Interviewer: The target is a bacterial nucleoside 2-deoxyribosyltransferase: MAKIYVASSWRNQHQPQVVSFLREQGHEVYDFRHPAGKTGFQWSQIDEDWENWSTDQYRAALEHPIAQAGFKSDFDAMQWADVCVLVLPCGRSAHSEAGWMKGAGKKVIVYQIWEEEPELMYKLFDGVCSMGVGLQMFLAEFDKEKNNV

The starting design is a 92-residue minibinder: HKFTELEFIRALVELFERVESLLINKAGMTQREVREYLAEKGLIFAYTIDEAIKAIEALFDLAEDNIDKLSDSDREEFEDFIEEFEEILERR

Folding the sequences together gives this model.
């Protein structure tokens, strides 16, 4: 059993299946779409025109109470988790989360379901898998290391 | 001589990736085309050992469907992958 932060994108239609699979395997999983069973953070909760923001508006939005609460939820979960599962495709936010978690001494596995451009910085991470059994294998090896047997 | 479960999964993953590479590098397919073929068969995720086995079998079927694009030496490599798969299954 591991504590897992699933890092991905709202646009990744396969992320919910990964979350469900990891929970069926008996892991505790943070799902940014449904933190504590609620709807996760989206910029549209602050302003429907968020895509047209100037830099000043964007900077101000980072200080908005909704954004601060969303950040705290995600960041608390990143600190809580032992493992980050980075589910591709995803964007800058998920990669920043995975990078921070690796720098904090946590394990990071990239789950690449579809073709993706090569990314050199994935050398920082603990692996890249292309099959669900590969993800299962990585987590089983992590559990062995955690038990110090 | 039997594999542990983790050794068995590792062997399946490594074989899968080598067969996919044959399709891409020698049969002129893109990874997207290979993955779409798996998706059509419901095997894109391969979460269980049995699904991983079926995914490898599907890649073998795809290679057979494209056999005319493989040179004689590539066909020999494909035959070697089939033999390796059988050996892996015997060690389950």

How does it sit?

Designer: All the structures and binding outcomes here come from computation, not measurement. The binder's first helix lays Leu6, Ile9, Arg10, Val13 and Phe16 across a largely hydrophobic target patch of Met131, Val133, Met137 and Ala140. Its second helix meets the target loop from Ile113 to Glu115. The binder loop from Ile44 to Tyr47 pairs backbone to backbone with target Gly132 and Val133, and the third helix touches Val133 through Ala52.

Interviewer: Does the A52D mutant outperform the starting design?

Designer: No, it is predicted to underperform. Ala52 rests against target Val133, whereas with aspartate the complex cannot be placed reliably. A charge is probably costly beside that hydrophobic side chain.

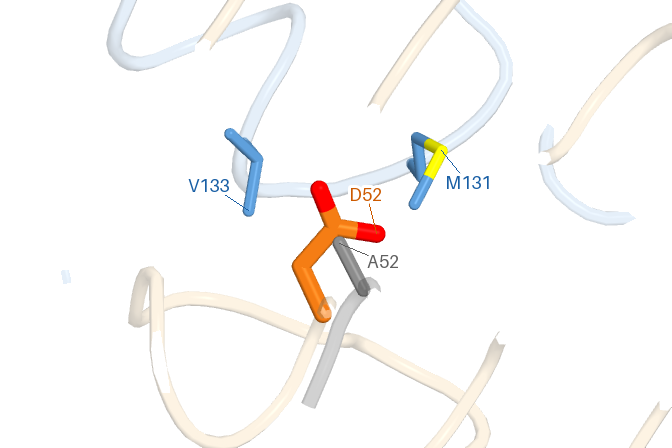
A52D near target Met131 and Val133, with the old side chain gray, the new one orange and target residues blue. These views use one predicted model apiece and draw its polar contacts as dashes; the text follows the consensus of the predictions, so the two can differ.

Interviewer: Is A46Y a good or bad idea for binding?

Designer: Bad; predicted binding drops. Ala46, in the binder loop, nestles against target Met131 while its backbone hydrogen-bonds to Gly132 and Val133. Tyrosine leaves the docking uncertain, perhaps because its ring cannot fit where the backbones approach so closely.

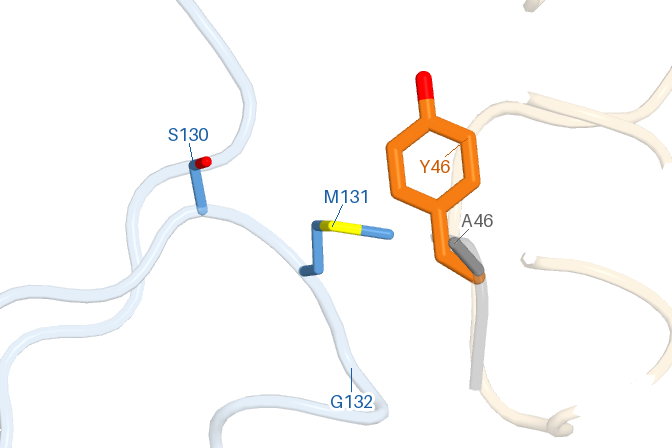
A46Y beside target Ser130, Met131 and Gly132.

Interviewer: Is binding diminished with L6N?

Designer: No, it is essentially undiminished in the model. Leu6, on the first helix, touches target Met137 and Ala140. Asparagine keeps only Met137, while binder Arg32 picks up target Trp114. A large hydrophobic side chain seems optional here.

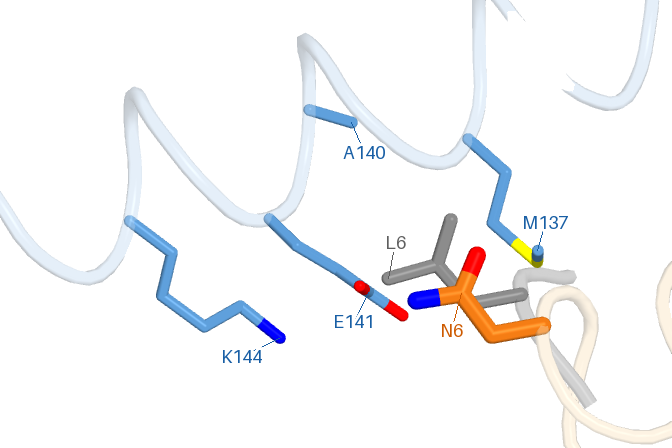
L6N with target Met137, Ala140, Glu141 and Lys144.

Interviewer: Would you say R35Q beats the working design?

Designer: No, its computed binding is weaker. From the second helix, Arg35 lies against target Trp114 and hydrogen-bonds to the backbone of Ile113 and Ser130, with a further bond to Ser130. The glutamine mutant has no dependable placement. Being shorter and still polar, it may replace neither the bonds nor the packing.

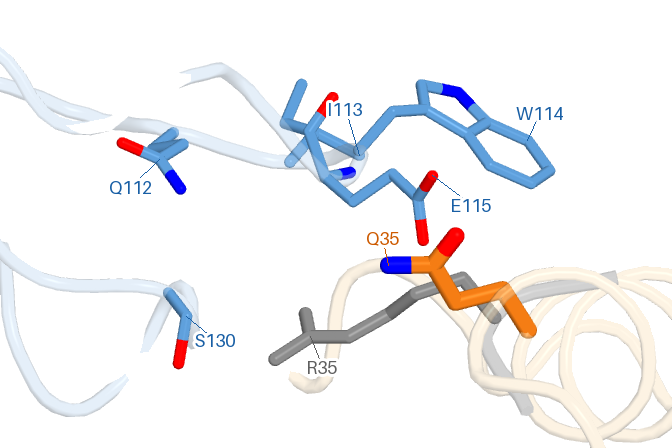
R35Q among target Ile113, Trp114, Glu115 and Ser130.

Interviewer: Does A55G help or hurt?

Designer: Neither, really; predicted binding holds steady. Ala55, on the third helix, only grazes target Met131, and glycine makes no lasting contact. Elsewhere, binder Ile44 and Tyr47 gain target Trp114 and Gln17, while Arg32 and Ala52 lose their packing against Glu115 and Val133. The methyl group apparently contributes little.

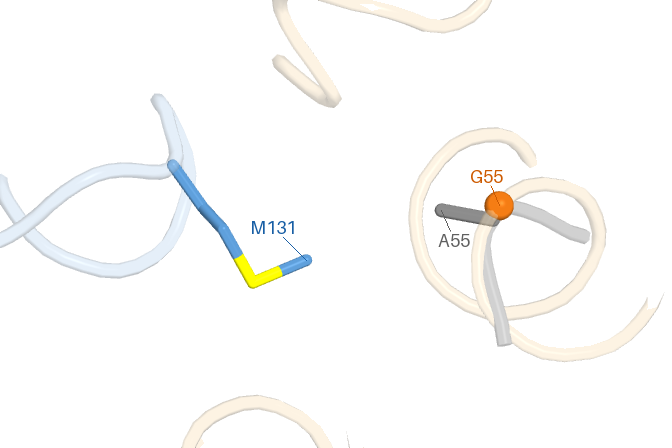
A55G next to target Met131.

Interviewer: Does A55I weaken binding?

Designer: No, the prediction is about level. Isoleucine still just brushes target Met131, so its bulk adds no real packing. Binder Ile44 and Tyr47 make the same gains as with glycine, but Arg35 loses its bond to the target's Ser130 backbone, Phe45 leaves Gln17, and Ala52 leaves Val133.

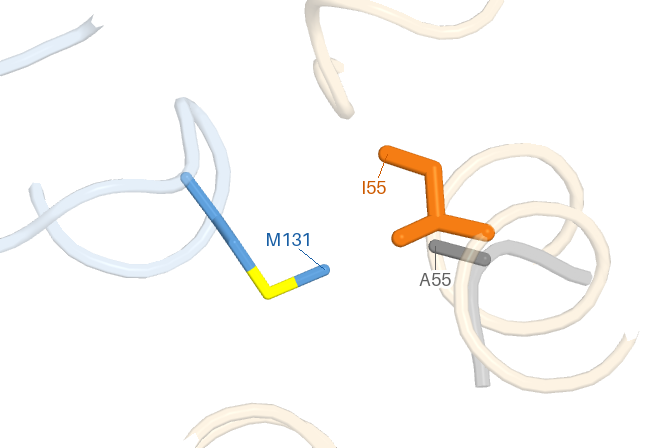
A55I next to target Met131.

Interviewer: Is it fair to say A46W outperforms the working design?

Designer: No, it is predicted to do far worse. Alanine's fit against target Met131 and its backbone pairing give way to a complex with no trustworthy arrangement. Tryptophan is bulkier than tyrosine and fares worse still, which suggests a tight space.

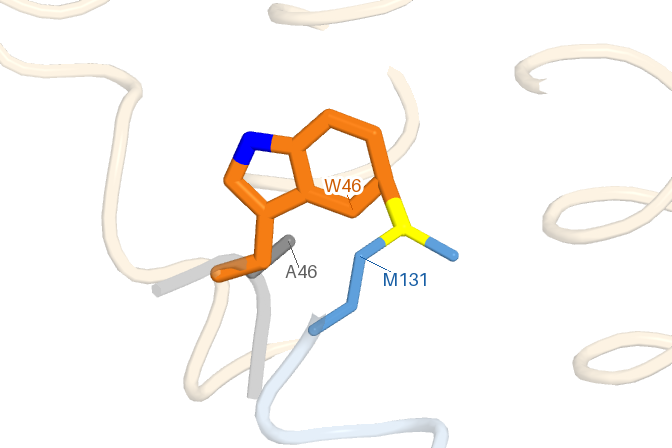
A46W beside target Met131.

Interviewer: What about R10M, good idea or bad?

Designer: Bad; expected affinity falls. Arg10, on the first helix, runs along target Met137 and forms a salt bridge with Glu141. With methionine, the binder's position becomes uncertain. Methionine could offer similar packing but has no charge, so the salt bridge probably matters.

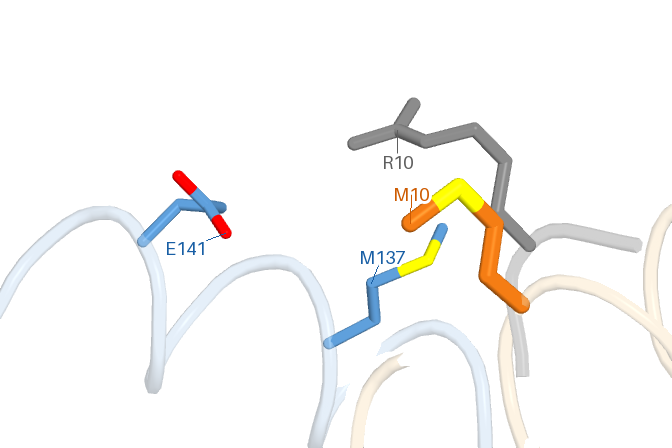
R10M with target Met137 and Glu141.

Interviewer: Is binding reduced with L6Q?

Designer: No, modelled binding is much the same. Leucine's packing against target Met137 and Ala140 becomes glancing contact with those residues, Glu141 and Lys144, and binder Ile44 gains target Trp114. As with asparagine, this looks like a tolerant edge of the interface.

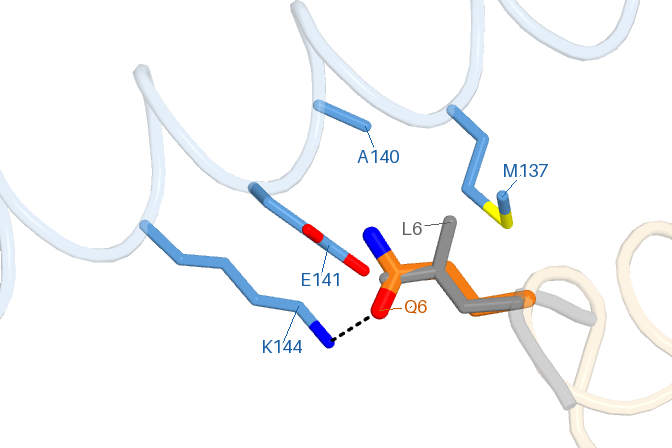
L6Q with target Met137, Ala140, Glu141 and Lys144.

Interviewer: Does Q31E come out ahead?

Designer: No, predicted performance is on par. Gln31, on the second helix, leans against target Glu115. Glutamate keeps that contact but brings like charges together. Binder Arg32 loses its packing against Glu115, while Ile44 gains Trp114. Water may screen the repulsion.

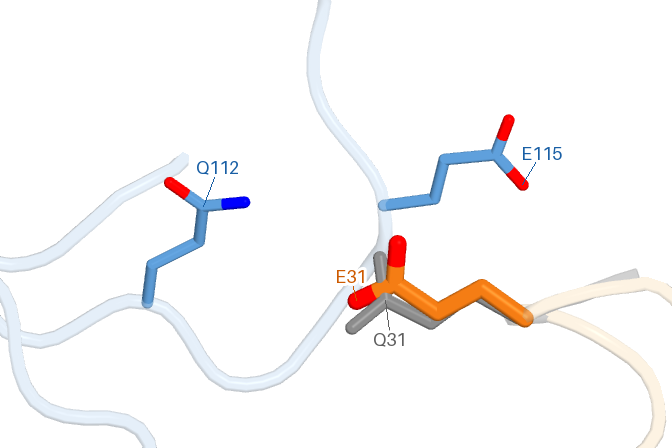
Q31E near target Gln112 and Glu115.

Interviewer: Is R35L good or bad for binding?

Designer: Neither; computed binding stays about where it was. Leucine gives up arginine's hydrogen bonds to target Ile113 and Ser130 and sits against Trp114 and Glu115. Binder Arg32, Ala39 and Ile44 also close around Trp114. That packing may compensate for the lost bonds in a way polar glutamine cannot.

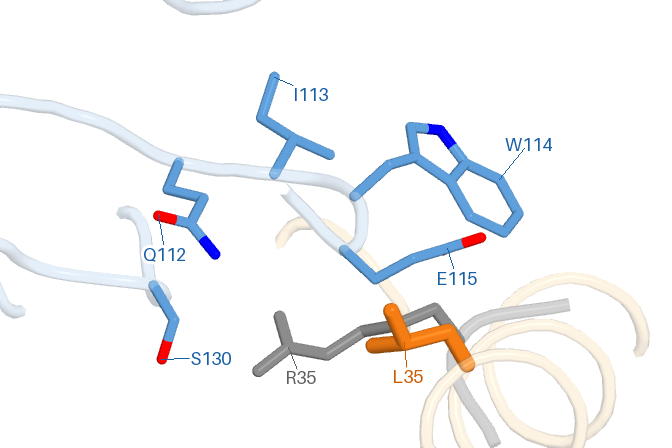
R35L among target Ile113, Trp114, Glu115 and Ser130.

Interviewer: Is binding diminished with F45H?

Designer: No, it is greatly enhanced in the prediction, and this mutant becomes the working design. Phe45, in the binder loop, contacts target His14, Gln17 and Ile113. Histidine retains His14, Ile113 and the backbone bond to Gly132, adds packing against Tyr111, and hydrogen-bonds to Gln17 and Tyr111. The pocket seems to suit a ring whose nitrogens can satisfy its polar groups, which phenylalanine cannot do.

Elsewhere, binder Glu17, Arg35 and Ala39 gain packing against target Ser130, Ile113 and Trp114, respectively. Arg35 loses a bond to Ser130, though it still holds the backbone, and Glu36 eases away from Trp114.

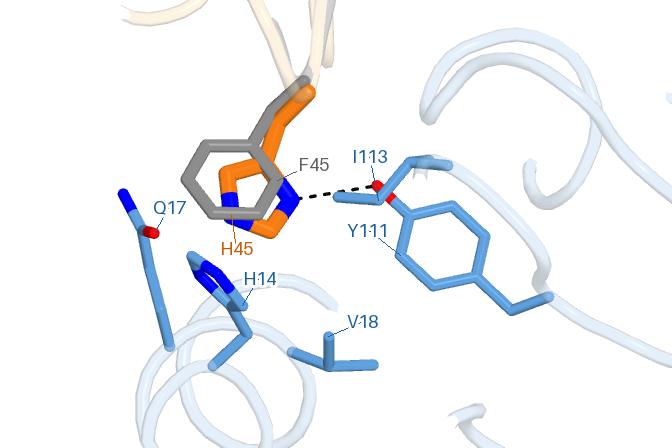
F45H among target His14, Gln17, Tyr111 and Ile113.

Interviewer: Does adding Y47F outperform that working design?

Designer: Yes, predicted binding improves, so it is carried forward with F45H. Tyr47, in the same loop, lies against target Gln17, Phe21 and Gly132. Phenylalanine keeps these and adds Val18, along with a backbone hydrogen bond involving Gln136. Dropping the hydroxyl probably lets the ring settle better against the hydrophobic Val18 and Phe21.

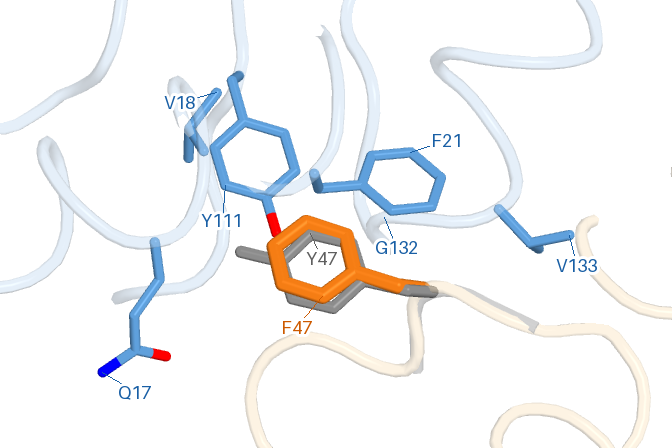
Y47F among target Gln17, Val18, Phe21 and Gly132.

Interviewer: Does E36S help or hurt?

Designer: Neither; expected affinity holds steady. In the working design, Glu36 on the second helix only skims target Trp114, and serine does likewise. Neither its length nor its charge appears important.

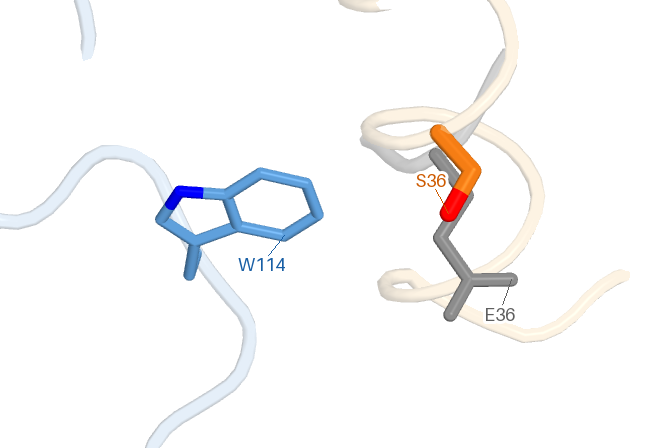
E36S beside target Trp114.

Interviewer: Does binding suffer with A55L?

Designer: Yes, the model has it diminished. Leucine turns alanine's slight touch on target Met131 into real packing, so the contacts do not explain the loss. Glycine and isoleucine were neutral, though before the loop substitutions, so bulk alone is not an established cause.

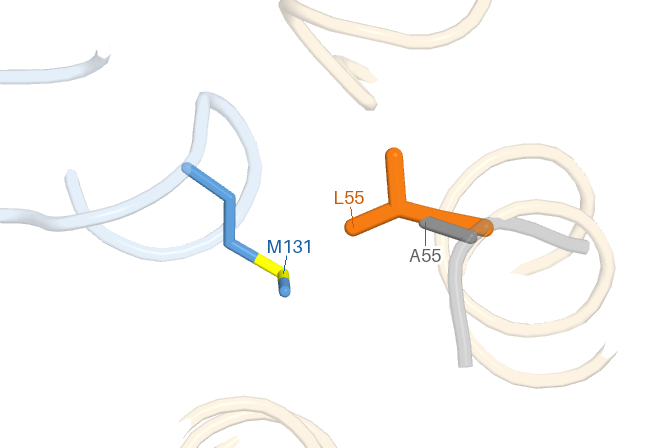
A55L next to target Met131.

Interviewer: Is I44M an improvement on the working design?

Designer: No, the two are predicted to be on par. Ile44, in the binder loop, contacts target Ile113 and Trp114. Methionine keeps Trp114 and trades Ile113 for His14, while binder His45 and Ala46 lose their packing against His14 and Met131. Either hydrophobic side chain seems serviceable.

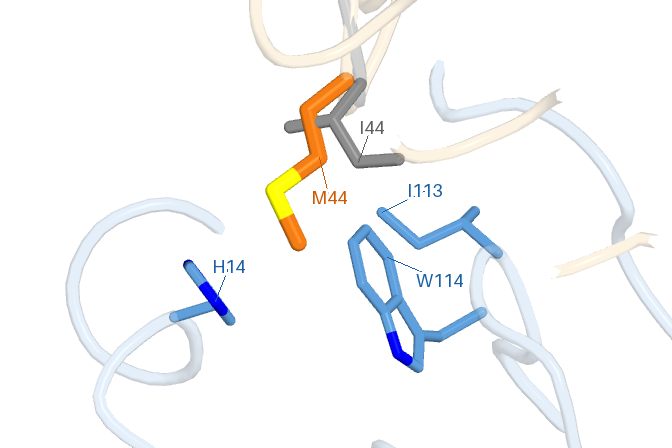
I44M with target His14, Ile113 and Trp114.

Interviewer: Is I49V a good or bad idea?

Designer: Neither; modelled binding hardly moves. Ile49, on the third helix, makes only marginal contact with target Val133, as does the smaller valine. Trimming it presumably removes little of use.

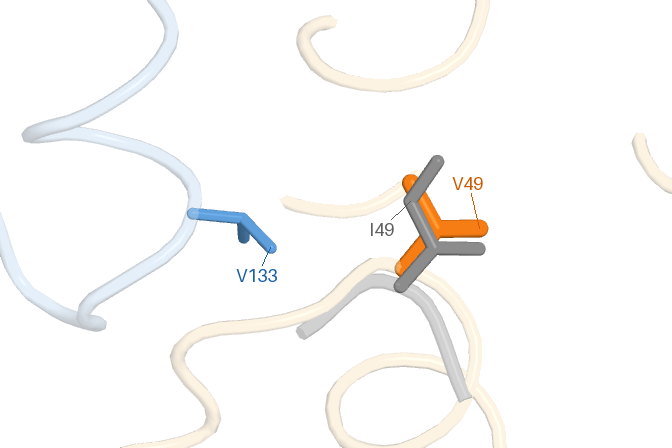
I49V beside target Val133.

Interviewer: Which design is best overall?

Designer: F45H/Y47F, which has a confidently modelled interface and is predicted to bind far better than the start.

Its sequence is: HKFTELEFIRALVELFERVESLLINKAGMTQREVREYLAEKGLIHAFTIDEAIKAIEALFDLAEDNIDKLSDSDREEFEDFIEEFEEILERR

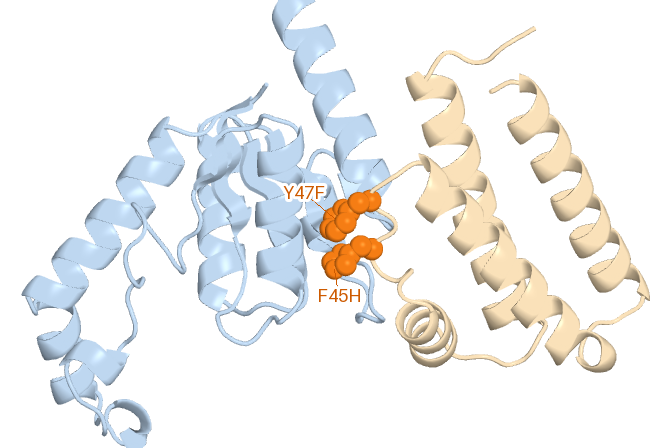
The whole final complex, with the target pale blue, the binder pale orange and the F45H/Y47F side chains as orange spheres.

Interviewer: What does this target want from a binder?

Designer: The predictions favor a loop paired with the backbone of target Gly132 and Val133, carrying well-matched side chains. Binder position 45 prefers histidine, a ring that can hydrogen-bond to target Gln17 and Tyr111. Position 46 does best with the small alanine, and 47 with phenylalanine against target Val18 and Phe21.

Around that loop, they favor keeping the first helix's hydrophobic face over target Met131, Val133 and Met137, with binder Arg10 paired to Glu141. Position 35 works with arginine's hydrogen bonds or, in the starting background, leucine's packing against target Trp114. Binder positions 6, 31, 36, 44 and 49 tolerate the substitutions tried, without gain.

The predictions argue against large aromatics at 46, aspartate at 52, methionine at 10, glutamine at 35 and leucine at 55, where extra contact comes with weaker computed binding.